# Side-chain changes in a minibinder against ribosomal protein uL6

The binder covers a surface of large ribosomal subunit protein uL6 formed by a loop, the strand that follows it and a neighboring helix, where aromatic side chains lie among polar and charged ones. The 73-residue minibinder meets it with two helices. All structures and binding effects described here are computed predictions, not experimental measurements.

Target sequence: MSRIGKKPVPLPKGVTASISGQSIEVKGPKGTRSFSATDDVTLALDEGSVKVTPRGTSKRARQQWGMVRSQVENLVTGVTSGFKKELEISGVGYRAQMAGNVLKLSLGYSHDVNFEVPAGVTVTTPKQTEITVEGIDQQLVGQVAANIREWRRPEPYKGKGIRYKDEFIFRKEGKKK

Starting binder: GRLEALIKKYLLSLEQLRDLKELFGRLAERLAASSSERERAGIINQMRDVAYNIDIVEKGIAREAREVIEEAQ

Folding the sequences together gives this model.
């Protein structure tokens, strides 16, 4: 009933959680994830919610409490709705295609880039110029999307390369008329 | 002509190899600076992908060099 009472992480319909010591497992429509917290916090189930409380009053305990609560929120979101990153490819002849579990990228080089999709994410190519990375693990989805983008980052002047769909890129020609 | 096109392909493969080696170097620097087990695992996985592509391009360069020589004869 303090301001901390707003901290429980609600479990939506269809999502269950179980706690064993400092580990929590969350199961939902999109799958199952688990997370192990440091001893700086206490995890408990409380009437359809997960409550994270700091162990003690130290600055470390308060910082770890916030981090752990955010991680629990991400677990719930991941198993409920999932995480997604969308990428776009610009450049003449640049394209992406899935071949089995391999993302094949044509990026203006003499040889295609071959990227093996790691376990835990799904990569699709809705168009040859679009790449979608999806999964229940936010960090893994972000890592895979970033790795794909690193193969050819957008060029400042021509914009060729791989970018996030929602990425805002300023371009200057260096001249004004 | 044919010879000029083969030389251009070879030169593009050299450019690709340089870019791949630069990326591998950046990943190696990030790995050396990382203490997070999860971050390190992700960097290592990406380095494996880059190493695989380096191998493909290096084998292609050897083949493309032979093609240039054969066309030049």
């Amino acid at each position: 009933m303090s301001r901390i009472g707003k901290k429980p992480v609600p479990l939506p319909k269809g999502v269950t959680a179980s706690i064993s010591g400092q580990s929590i497992e969350v199961k939902g429509p999109k799958g199952t994830r688990s997370f192990s917290a440091t001893d700086d916090v206490t995890l408990a189930l409380d009437e359809g919610s997960v409550k994270v409380t700091p162990r003690g009053t130290s600055k470390r305990a308060r910082q770890q409490w916030g981090m752990v609560r955010s991680q629990v929120e991400n677990l719930v979101t991941g198993v409920t709705s999932g995480f997604k990153k969308e990428l776009e490819i610009s450049g003449v002849g640049y394209r992406a295609q899935m071949a089995g579990n391999v993302l094949k990228l044509s990026l203006g080089y003499s040889h295609d880039v071959n990227f093996e999709v790691p376990a835990g994410v799904t990569v699709t190519t809705p168009k040859q110029t679009e790449i979608t990375v999806e999964g229940i693990d936010q960090q893994l989805v972000g890592q895979v999307a970033a790795n794909i983008r690193e193969w050819r980052r957008p060029e400042p002047y021509k914009g060729k390369g791989i970018r996030y769909k929602d990425e805002f890129i300023f371009r200057k020609e260096g001249k004004k008329k | 002509g044919r010879l000029e096109a083969l030389i251009k392909k070879y030169l593009l493969s050299l450019e690709q190899l340089r870019d791949l080696k630069e990326l591998f170097g950046r990943l190696a620097e990030r790995l050396a600076a990382s203490s997070s087990e999860r971050e390190r695992a992700g960097i290592i996985n990406q380095m494996r992908d880059v190493a695989y592509n380096i191998d493909i391009v290096e084998k292609g360069i050897a083949r493309e060099a032979r093609e240039v020589i054969e066309e030049a004869q």

Each round alters the current lead, initially the starting binder, and is compared with it. Changed residues always belong to the binder.

## Round 1: serine 13 to tyrosine and arginine 38 to lysine

Ser13, in the first helix, hydrogen-bonds to target Ser110 and His111. Arg38, in the second, forms a salt bridge with target Asp137 and packs against and hydrogen-bonds to Gln139, close to the like-charged Arg33.

The calculation strongly disfavors the pair, and no reliable bound structure emerges. Tyrosine may crowd the loop, or lysine may lack arginine's hydrogen-bonding reach, but their effects cannot be separated.

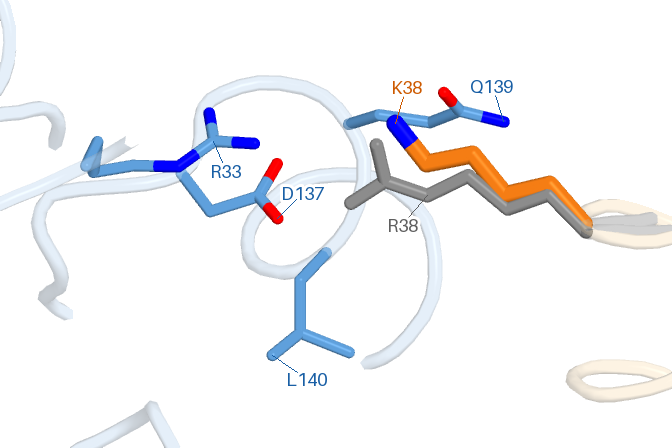
Arginine 38 to lysine, overlaid on the earlier pose, with the old side chain gray, the new one orange and target Arg33, Asp137, Gln139 and Leu140 blue. Each close-up shows one of several predicted models, with close polar atoms joined by dashes; the discussion ignores those that don't recur across predictions.

## Round 2: aspartate 19 to leucine

Asp19, in the first helix, rests against target Tyr109 and hydrogen-bonds to it.

Leucine is disfavored, and the binder's placement becomes uncertain. A hydrocarbon side chain cannot replace the carboxylate's hydrogen bond, which probably explains the loss.

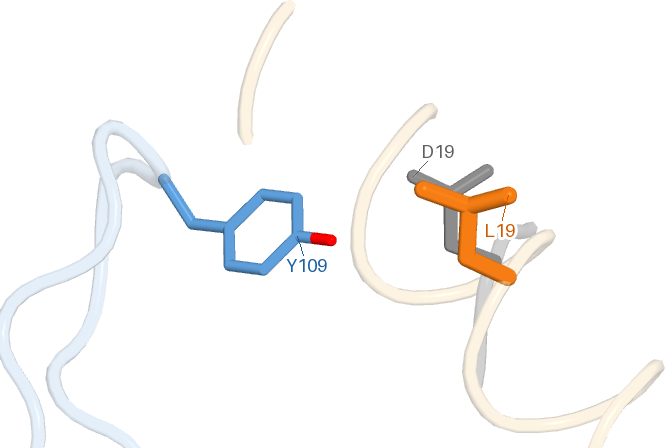
Aspartate 19 to leucine, with target Tyr109.

## Round 3: asparagine 53 to leucine

From the second helix, Asn53 packs against target Val113 and Trp151 and hydrogen-bonds to the backbone of Asn114.

The calculation disfavors this change and yields no dependable complex. Leucine could suit the nonpolar neighbors but would presumably leave the target backbone without its partner.

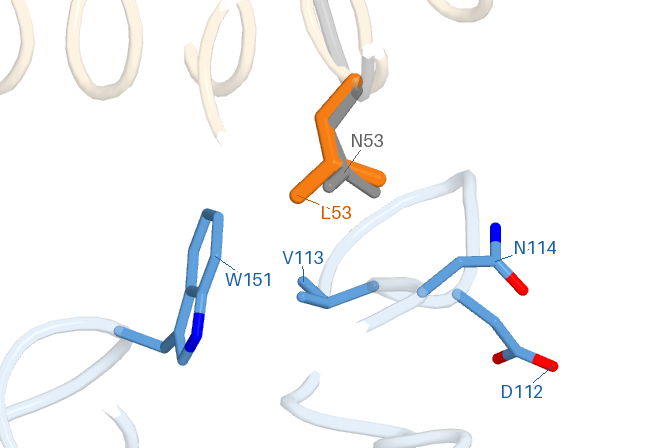
Asparagine 53 to leucine, overlaid on the earlier pose, with target Asp112, Val113, Asn114 and Trp151.

## Round 4: glycine 60 to glutamine

Gly60, in the second helix, only grazes target His111.

Glutamine is heavily disfavored, with no trustworthy binding arrangement. The helix may pass too close to His111 to accommodate a long side chain.

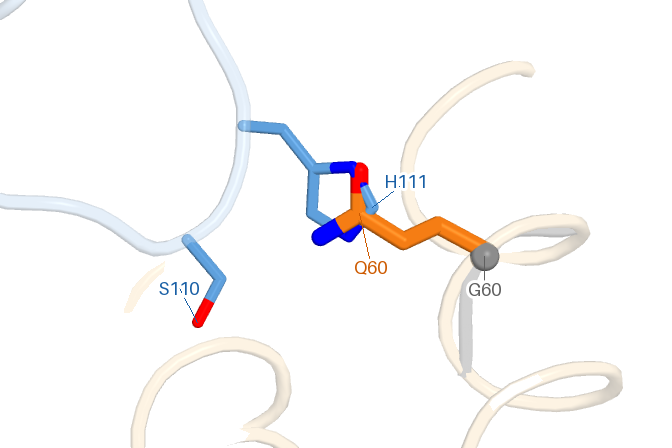
Glycine 60 to glutamine, overlaid on the earlier pose, with target Ser110 and His111.

## Round 5: glutamate 64 to aspartate

Glu64, one helical turn further on, hydrogen-bonds to target His111.

Aspartate is disfavored by the calculation, which cannot place the variant reliably. The charge is unchanged, so the shorter side chain plausibly fails to reach the histidine.

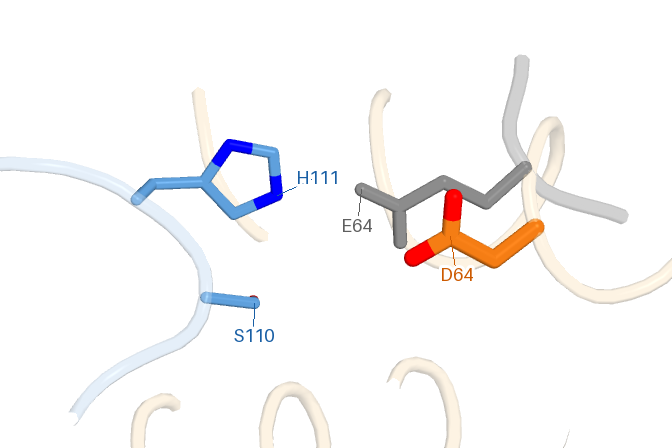
Glutamate 64 to aspartate, with target Ser110 and His111.

## Round 6: leucine 20 to threonine

Leu20, in the first helix, lies against target Trp151.

The calculation strongly disfavors threonine and leaves the complex ill-defined. Smaller and more polar, threonine probably covers the indole ring poorly.

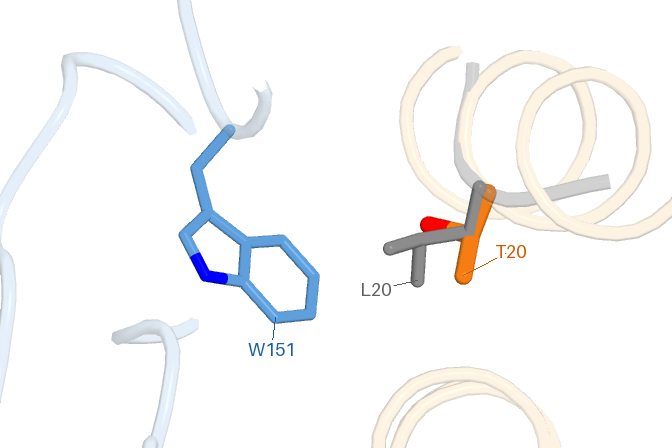
Leucine 20 to threonine, overlaid on the earlier pose, with target Trp151.

## Round 7: leucine 20 to asparagine

The current lead, still the starting binder, has Leu20 against target Trp151.

Asparagine is also disfavored by a wide margin, again without a credible bound structure. It resembles leucine in shape, so the two substitutions together suggest that this position needs nonpolar character.

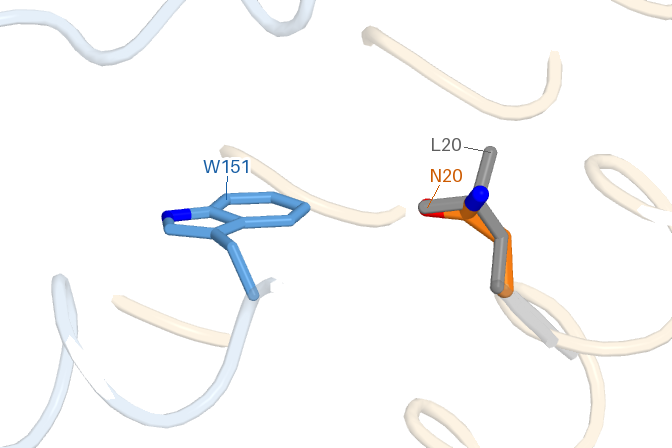
Leucine 20 to asparagine, overlaid on the earlier pose, with target Trp151.

## Round 8: glutamine 46 to leucine

Gln46, in the second helix, packs against target Asn147.

The calculation strongly favors leucine, and this variant becomes the current lead. Leu46 keeps Asn147 and adds packing against target Phe115, Glu150 and Trp151. Backbone hydrogen bonds also appear from binder Arg38 to target Gln143 and from binder Gly42 to target Asn147. Leucine likely fills an aromatic-lined hollow better than a polar amide, letting the helix settle against the target.

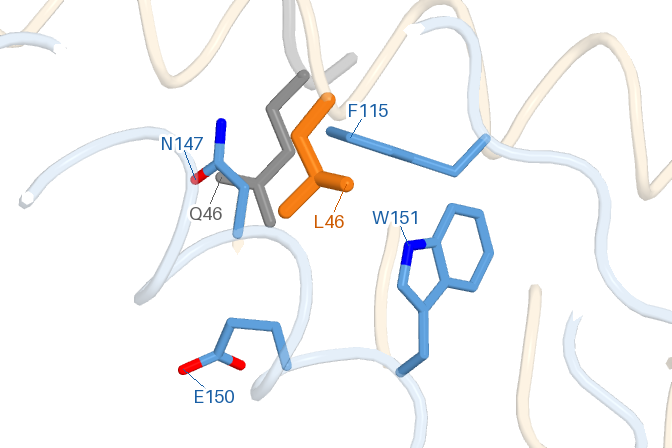
Glutamine 46 to leucine, with target Phe115, Asn147, Glu150 and Trp151.

## Round 9: aspartate 49 to asparagine

Asp49, a turn beyond Leu46, contacts target Phe115 and Trp151.

Asparagine is favored and joins Leu46 in the current lead. It retains both aromatic contacts and hydrogen-bonds to the backbone of target Glu116. The likely advantage is a hydrogen-bond donor in place of a charge beside the rings, with no added bulk.

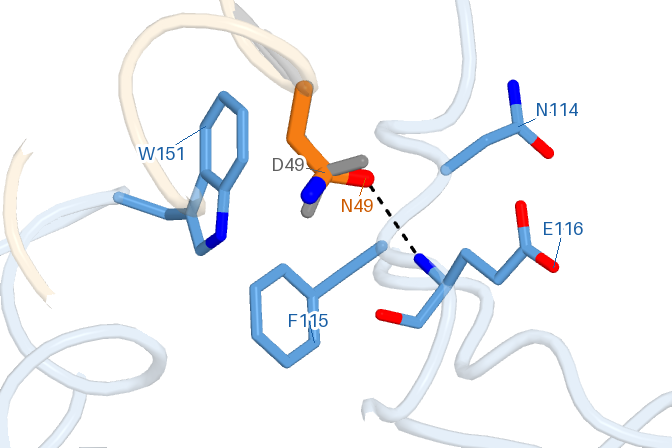
Aspartate 49 to asparagine, with target Asn114, Phe115, Glu116 and Trp151.

## Round 10: glycine 60 to alanine and glutamate 64 to tyrosine

Both positions face target His111, which Gly60 brushes and Glu64 hydrogen-bonds to.

Together the changes are strongly disfavored. Both new residues pack against His111, and binder Gln16 gains a hydrogen bond to target Ser110. However, His111 loses its hydrogen bonds to binder residues 13 and 64 and its packing with Val57, while binder Lys9 loses its backbone hydrogen bond to Ser110. Extra bulk may disturb the fit around the loop, though neither change can be blamed individually.

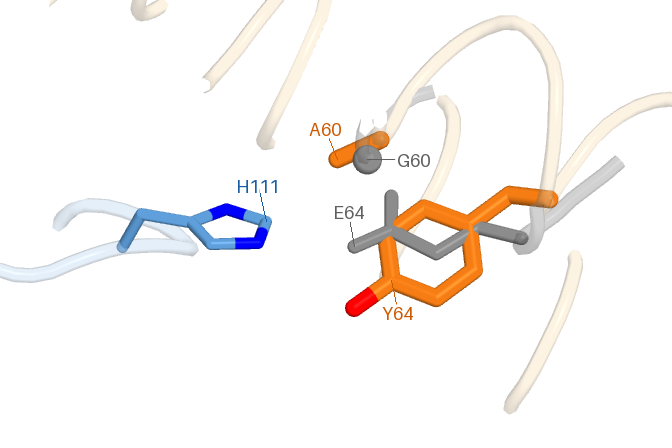
Glycine 60 to alanine and glutamate 64 to tyrosine, with target His111.

## Round 11: glutamine 16 to tyrosine

Gln16, in the first helix, packs against target Tyr109 and His111 and hydrogen-bonds to the His111 backbone.

The calculation sharply disfavors tyrosine and finds no convincing placement. A rigid ring probably cannot reproduce the flexible amide's fit to the loop.

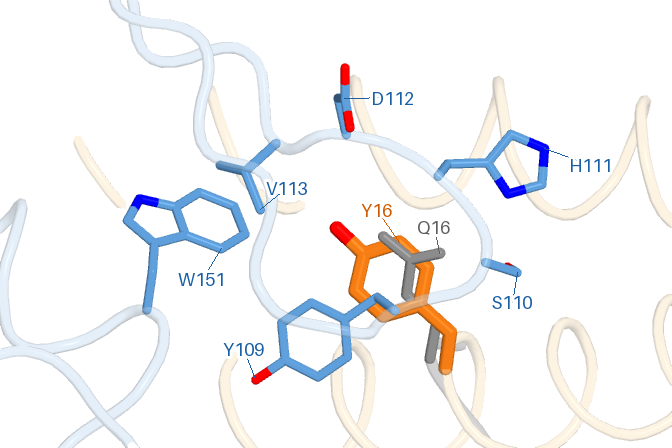
Glutamine 16 to tyrosine, with target Tyr109, Ser110, His111, Asp112, Val113 and Trp151.

## Round 12: aspartate 19 to asparagine

In the current lead, Asp19 still packs against and hydrogen-bonds to target Tyr109.

The amide is disfavored. Asn19 loses the hydrogen bond and makes only marginal contact with Tyr109. Taken with the leucine result, this suggests that the charged carboxylate, a stronger acceptor, matters more than size alone.

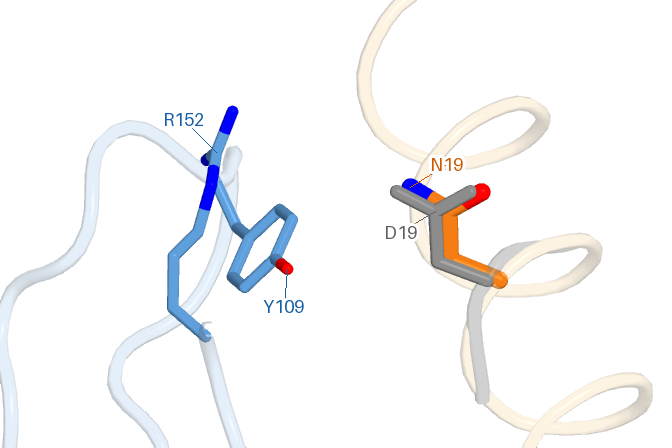
Aspartate 19 to asparagine, with target Tyr109 and Arg152.

## Round 13: asparagine 49 to tyrosine

Asn49 contacts target Phe115 and Trp151 and hydrogen-bonds to the Glu116 backbone.

Tyrosine is strongly disfavored by the calculation. It touches Trp151 and Glu116 and hydrogen-bonds to the latter, but gives up Phe115 and the backbone bond. Binder Gly42 and Asn53 lose their hydrogen bonds to target Asn147 and Asn114, respectively, and Asn53 stops packing against Asn114. The ring may push the second helix out of position, which a new salt bridge from binder Glu15 to target Arg152 does not offset.

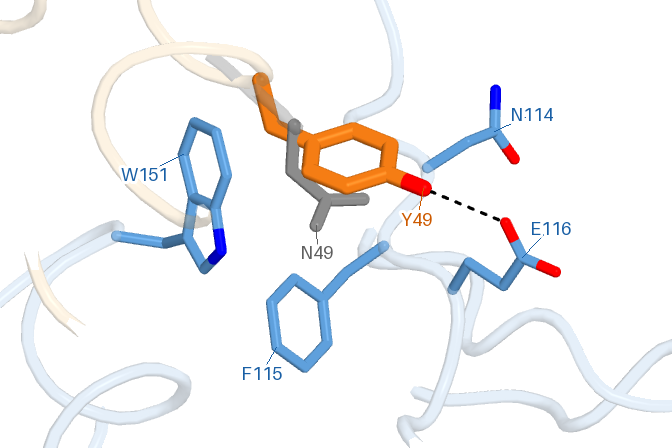
Asparagine 49 to tyrosine, with target Asn114, Phe115, Glu116 and Trp151.

## Round 14: serine 13 to glutamine and valine 50 to leucine

Ser13 hydrogen-bonds to target Ser110 and His111, while Val50, in the second helix, sits against target Trp151.

The calculation heavily disfavors the combination and gives no reliable complex. Both replacements are larger, so crowding is plausible at either site.

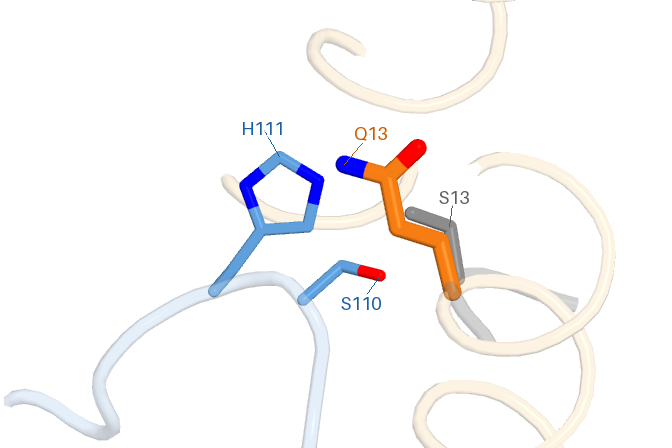
Serine 13 to glutamine, overlaid on the earlier pose, with target Ser110 and His111.

## Round 15: asparagine 45 to histidine and isoleucine 56 to lysine

Both residues lie in the second helix. Asn45 lightly touches target Phe115, Pro118 and Asn147, and Ile56 skims target His111 and Asn114.

This pair is favored and enters the current lead. His45 packs against Phe115 and Pro118 and hydrogen-bonds to the Glu116 backbone, while Lys56 hydrogen-bonds to the backbone of target Asp112. Binder Asn53 loses its packing against Asn114. The gain probably comes from turning marginal contacts into defined ones, but each change's share is unknown.

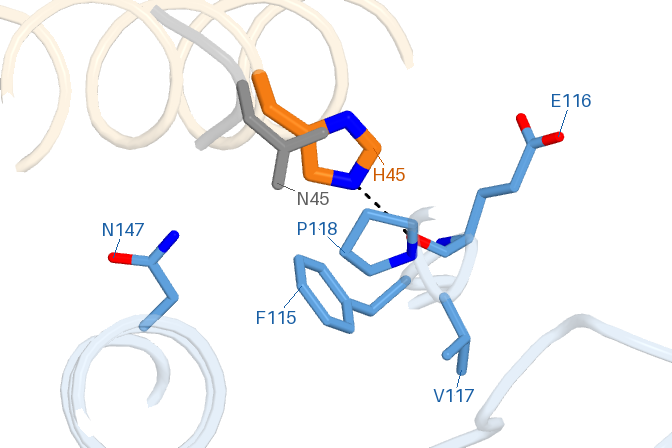
Asparagine 45 to histidine, with target Phe115, Glu116, Val117, Pro118 and Asn147.

## The resulting design

The best design carries His45, Leu46, Asn49 and Lys56. The calculation strongly favors it over the starting binder and predicts its interface with confidence.

Final binder: GRLEALIKKYLLSLEQLRDLKELFGRLAERLAASSSERERAGIIHLMRNVAYNIDKVEKGIAREAREVIEEAQ

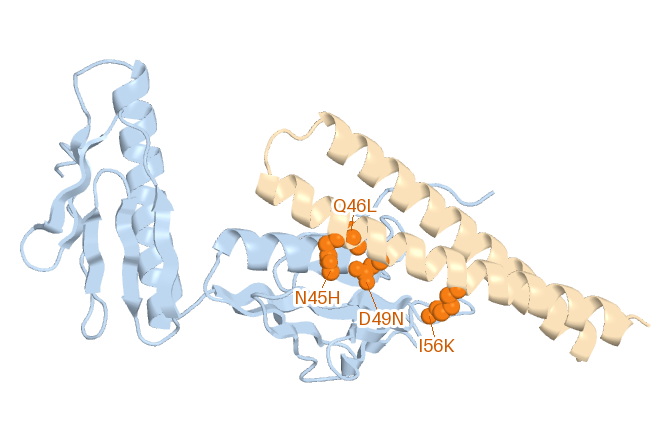
The final complex, with the target pale blue, the binder pale orange and side chains that differ from the start as orange spheres.

## What the target wants from a binder

The predictions favor nonpolar packing around target Trp151 and Phe115, especially leucine at binder positions 20 and 46, with Leu23 and Val50 alongside. Along the target backbone from Asp112 to Glu116, they favor hydrogen-bonding side chains: asparagine at binder positions 49 and 53, and His45 and Lys56 as a pair.

At the target loop bearing Tyr109, Ser110 and His111, the calculation prefers the binder's original Gln16, Asp19, Gly60 and Glu64. Binder Ser13 and Arg38 also make polar contacts throughout the successive leads, though neither is tested alone.

The predictions argue against polar residues at binder position 20, bulky rings at 16 and 49, a long side chain at 60, and replacements that sacrifice the hydrogen bonds at 19, 53 or 64.